Fitting a helical minibinder to the GTPase Der

This site asks a binder to cover aromatic and aliphatic side chains spread over strands, a loop and a helix, while accommodating the charges at their edges. It lies on an EngA-type G domain of the GTPase Der from Francisella tularensis subsp. tularensis. All structures and binding effects here were computed, not measured.

Target sequence: FLVAIVGRANVGKSTLFNVLTNSHDALVFDFEGVTRDRQYGQAKYDDLDYLVVDTGGISDKDVGFDEFMAKQSQIAIDEANLVFFVVDGRSGLTTGDEYVASLLRQKDKKVVVVVNKVDGTDEEAAMAEFYSFGFDKVFAISAAHRRNTQKLVDKFLKKPLNEY

Starting binder, 63 residues: SELRRIRAAERGVLRELMELYARGVEGPADKRREYDLSREHVRLILRYIRVAYRLKREGKPIQ

A model of the two together, with the target as the first chain:
């Protein structure tokens, strides 16, 4: 079972990746030569094993090699069974987020919008804007403080794996 | 080893991708080849990780 972590630069994807792969039995791999930001790891939750790929920042501002690296990340997303679309709850919805959302809509994937950096008083307010993407699953976390990160896995990974 | 064989295959696919990009991706055949190689590369990475994790659980070397 493969989980892809997706989102624009600086939303906290690598922090979430590290939280999900920070266990005694986890392995993290780095494959140089294709993407310097794309990381793969294996994580374990209870008796369930899953793979995680951090796809790096998806942006096509550059011509040539950086556009190619964005395509490689899209291929990794195509292989995924579940997508965590990470957005910055403090910044709100940006055009970079809308670009990523448009790419994900073209893919028939199960997507959870993960609203990161909600270290505040009102998670519902932080999430409200992001329902406009049209994905029906929105969930607030703080990856840096490990707030709700276990609940994210419980709700969206453990439950779907048990239904398989 | 099994991991060394998978890694060799992964490096081979990567080399083919880099050669394709050096030549230039033009037209549908090149785009199809780019996609096929990229998919194979991602799948080899995933296979490597699954095998490495299995070996770790079995107490075997991951080399």
């Amino acid at each position: 079972f493969l989980v892809a972590i997706v989102g624009r630069a600086n939303v906290g994807k690598s922090t979430l990746f590290n939280v999900l792969t920070n266990s005694h039995d986890a392995l993290v791999f780095d494959f140089e030569g294709v993407t310097r930001d794309r990381q793969y790891g294996q994580a374990k939750y209870d008796d369930l094993d899953y793979l995680v790929v951090d796809t790096g920042g998806i942006s096509d501002k550059d011509v040539g090699f950086d556009e190619f690296m964005a395509k490689q990340s899209q291929i990794a997303i195509d292989e995924a069974n579940l997508v965590f679309f990470v957005v910055d709850g403090r910044s709100g919805l940006t055009t970079g987020d809308e670009y990523v959302a448009s790419l994900l809509r073209q893919k028939d994937k199960k997507v959870v919008v993960v609203v990161n950096k909600v270290d505040g008083t009102d998670e519902e307010a932080a999430m409200a804007e992001f329902y406009s993407f049209g994905f029906d699953k929105v969930f607030a976390i703080s990856a840096a403080h490990r707030r709700n990160t276990q609940k994210l896995v419980d709700k969206f990974l453990k439950k779907p794996l048990n239904e398989y | 080893s099994e991991l060394r064989r998978i890694r060799a295959a992964e490096r081979g696919v990567l080399r083919e991708l880099m050669e394709l990009y050096a030549r230039g991706v033009e037209g549908p055949a090149d785009k199809r080849r780019e996609y096929d190689l990229s998919r194979e590369h991602v799948r080899l990475i995933l296979r490597y990780i699954r095998v490495a994790y299995r070996l770790k659980r079995e107490g075997k070397p991951i080399q």

The first mutant was L14→Y/V42→F. L14, on the binder's first helix, touched target V34, while V42, on its second, met target I75 and A76. The model suggested that the pair enhanced recognition, and it became the running best. Y14 hydrogen-bonded to the backbone of target G33, and F42 kept valine's partners while adding target L2, Y40, V53 and E79. The ring plausibly filled space between the target's helix and strands, though neither mutation was tested alone.

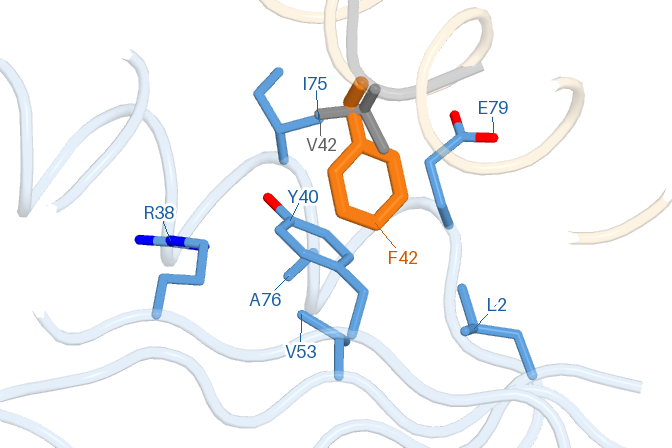
V42→F, with the old side chain gray, the new one orange and target residues, including L2, Y40, I75 and A76, blue. Throughout, dashed lines are the polar contacts of just the one model drawn; the text counts only contacts that most of the models share.

H41→Y replaced a second-helix histidine resting on target V34. The predicted hold tightened, and the mutation was carried forward. Tyrosine retained that contact and reached target F68 and Q72, so the longer aromatic side chain probably helped by bridging loop and helix.

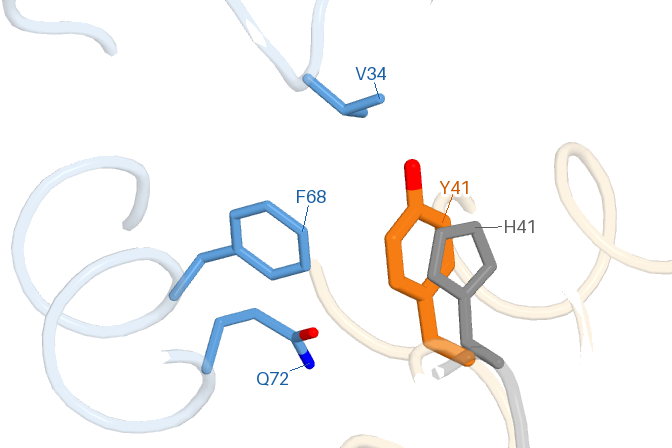
H41→Y beside target V34, F68 and Q72.

I45→T/Y53→I came further along the second helix. I45 lay against target F31 and Y40, while Y53 touched target D25, L27 and Q42 and hydrogen-bonded to the D25 backbone. The variant roughly kept its predicted affinity and was not adopted. T45 had the same partners, and I53 exchanged target D25 for F29. New nonpolar contact may have offset the lost bond.

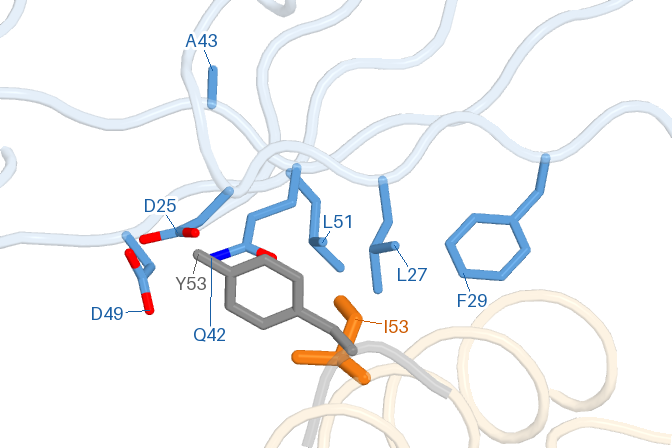
Y53→I among target D25, L27, F29 and Q42.

Y14→V/L17→V shortened two first-helix residues. In the running best, both touched target F68, and Y14 also met target V34. This mutant was predicted to bind more loosely and was dropped. V17 still reached F68, but V14 touched target F65 instead. Lost aromatic packing could explain it, as could valine's modest helix propensity.

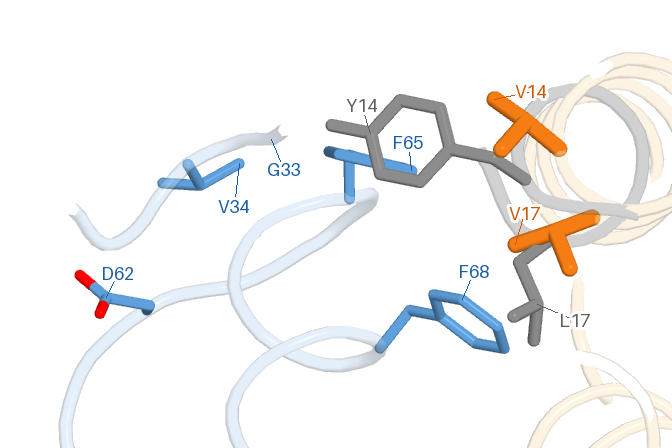
Y14→V/L17→V near target V34, F65 and F68.

In R43→K/K56→F, the original arginine formed a salt bridge with target E79, and the original lysine touched target L27 and hydrogen-bonded to the backbone of target A26. The pair was predicted to be neutral for binding, so the running best stood. K43 preserved the bridge, while F56 kept the packing without the hydrogen bond, suggesting that this bond was dispensable.

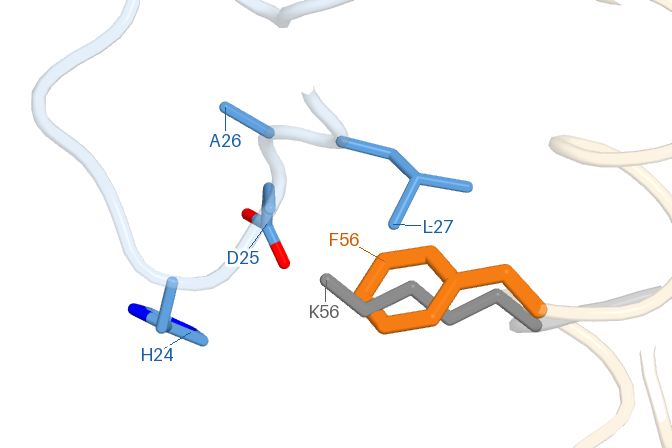
K56→F beside target H24, D25, A26 and L27.

S38→M/Y41→M altered adjacent helical turns. S38 touched target K71 and I75, with a backbone hydrogen bond to target Q72, and Y41 spanned target V34, F68 and Q72. The model suggested essentially unchanged recognition, and neither mutation was kept. M38 lay along target F68, K71, Q72 and I75, whereas M41 only grazed the tyrosine's partners. A gain at one position may have balanced a loss at the other.

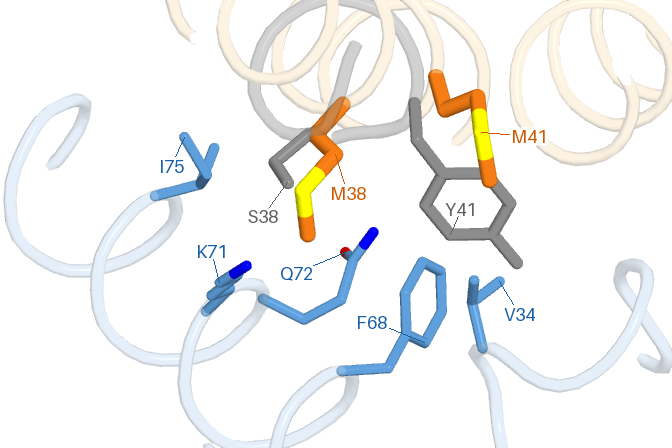
S38→M/Y41→M with target V34, F68, K71, Q72 and I75.

I45→F put a ring where isoleucine met target F31 and Y40. It left the computed hold looser than that of the running best. F45 kept F31 but traded Y40 for target V34, and binder F42 also lost Y40. The extra bulk probably disturbed the neighbouring packing.

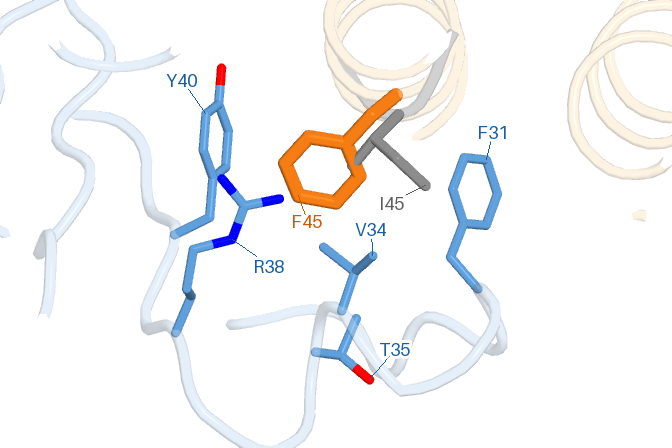
I45→F near target F31, V34 and Y40.

Y21→N removed a first-helix ring lying on target E67 and F68. The variant's predicted affinity was about the same, and the tyrosine stayed. Asparagine merely brushed E67, which suggests that the ring's contacts contributed little overall.

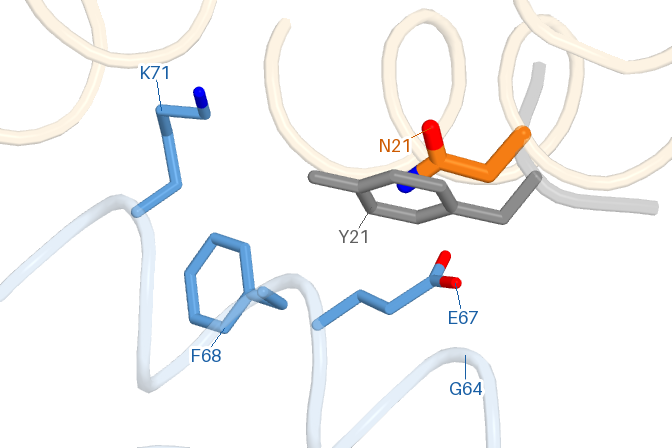
Y21→N beside target E67, F68 and K71.

K56→R changed the lysine that touched target L27 and bonded to the A26 backbone. In the model, it bound much like the running best and was not retained. Arginine reproduced both interactions, as one might expect of another long, positively charged donor.

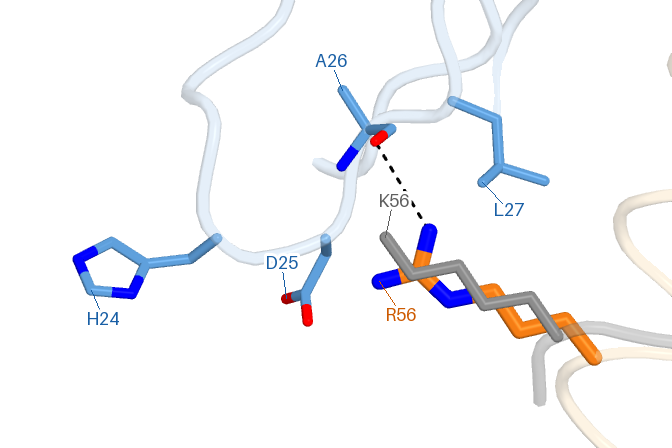
K56→R with target D25, A26 and L27.

Y41→M/R50→L replaced the tyrosine against target V34, F68 and Q72, together with an arginine against target L51. The pair was predicted to be detrimental to binding and was discarded. M41 touched target F31 and F68, while L50 scarcely reached target Q42 and L51. Methionine at 41 had been tolerated alongside M38, so either that partner had compensated or losing R50 was costly.

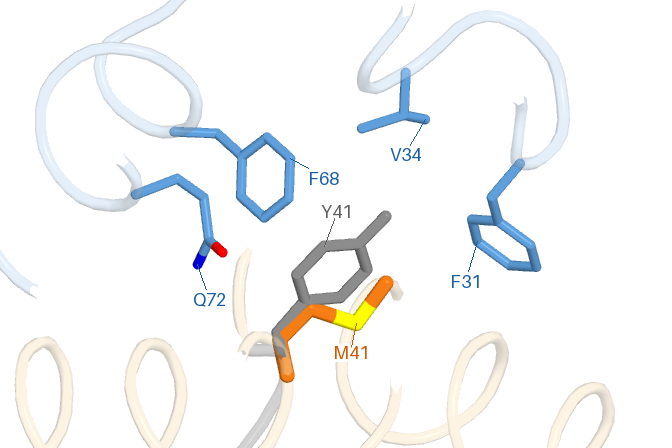
Y41→M among target F31, V34, F68 and Q72.

Y35→L changed a residue early in the second helix that rested on target I75 and hydrogen-bonded to target D78. The model indicated no real effect on recognition, leaving the running best in place. Leucine lost the bond and made only glancing contact with I75. Perhaps water satisfied the aspartate about as well as tyrosine had.

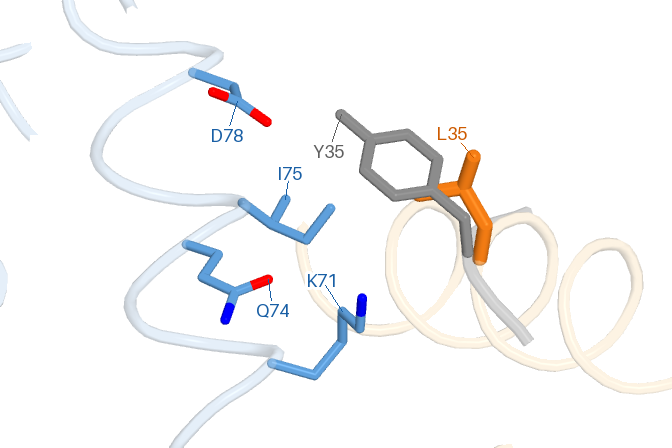
Y35→L near target I75 and D78.

I49→V trimmed a second-helix residue touching target F29, Y40 and L51. The predicted hold was slightly tighter, making this the running best. Valine kept F29 and L51 and exchanged Y40 for target F31 and G41. The smaller side chain may have let the helix settle more comfortably on the strands.

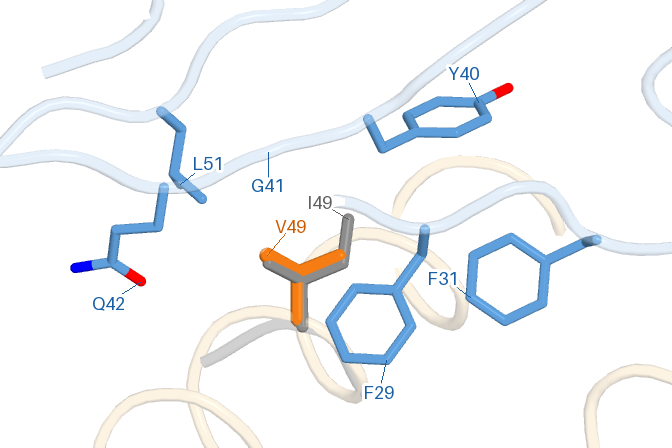
I49→V among target F29, F31, Y40, G41 and L51.

L46→F enlarged a second-helix leucine that touched target L2. The variant kept about the same computed affinity and was not adopted. The ring additionally reached target Y40, L51, V52 and V53, but binder F42 lost Y40 and binder V49 lost L51. It seems largely to have taken over its neighbours' packing.

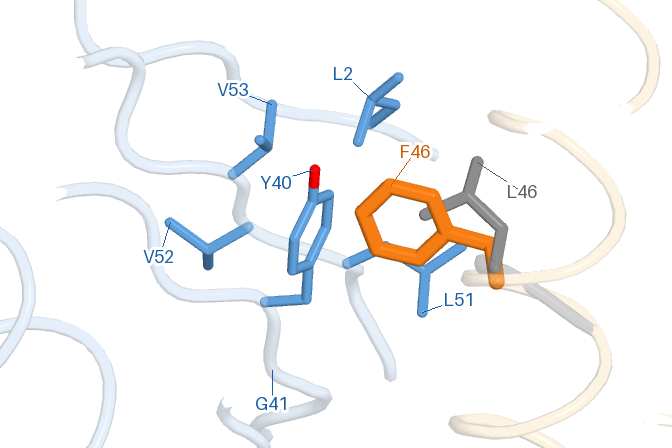
L46→F with target L2, Y40, L51, V52 and V53.

S38→Y/F42→M changed the serine beside target K71, Q72 and I75 and the ring seated among target L2, Y40, I75, A76 and E79. Binding was predicted to be far looser, and the mutant was rejected. No reliable bound arrangement emerged, so contacts cannot explain the result. Tyrosine may have crowded a position that tolerated flexible methionine, or the ring at 42 may have been hard to replace.

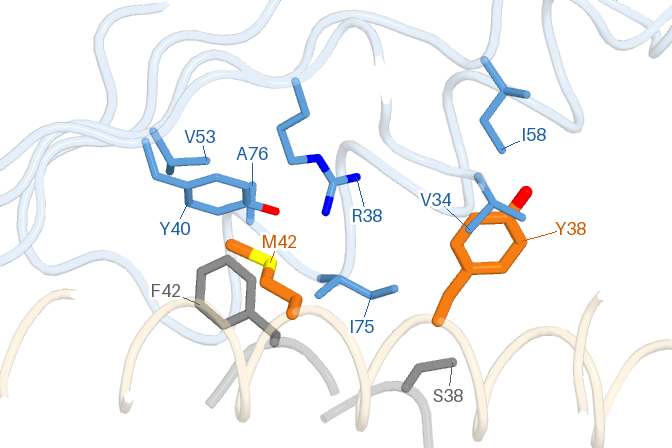
S38→Y/F42→M with target Y40, V53, I75 and A76.

The best design overall carried L14→Y/H41→Y/V42→F/I49→V. It was predicted to bind far better than the start, with moderate confidence in the modelled interface.

Final binder: SELRRIRAAERGVYRELMELYARGVEGPADKRREYDLSREYFRLILRYVRVAYRLKREGKPIQ

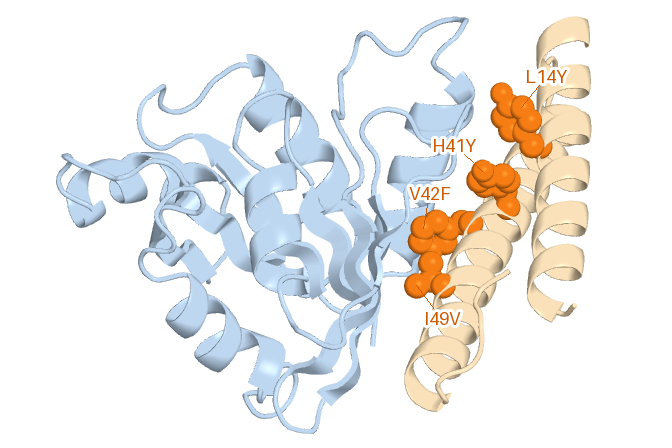
The final complex, with the target pale blue, the binder pale orange and side chains that differ from the start as orange spheres.

The predictions favor a closely fitted, largely nonpolar face on the binder's second helix. That means tyrosine at 41 across target V34, F68 and Q72, isoleucine at 45 against target F31 and Y40, and, by a slight margin, valine at 49. They also favor phenylalanine at 42, between the target's helix and strands, together with tyrosine at 14, near target V34 and F68, though these two share their credit. Binder positions 21, 35, 53 and 56 tolerated the mutations tried, 46 accepted leucine or phenylalanine, and either arginine or lysine at 43 paired with target E79. The predictions argue against phenylalanine at 45, paired valines at 14 and 17, methionine at 41 with leucine at 50, and above all tyrosine at 38 with methionine at 42.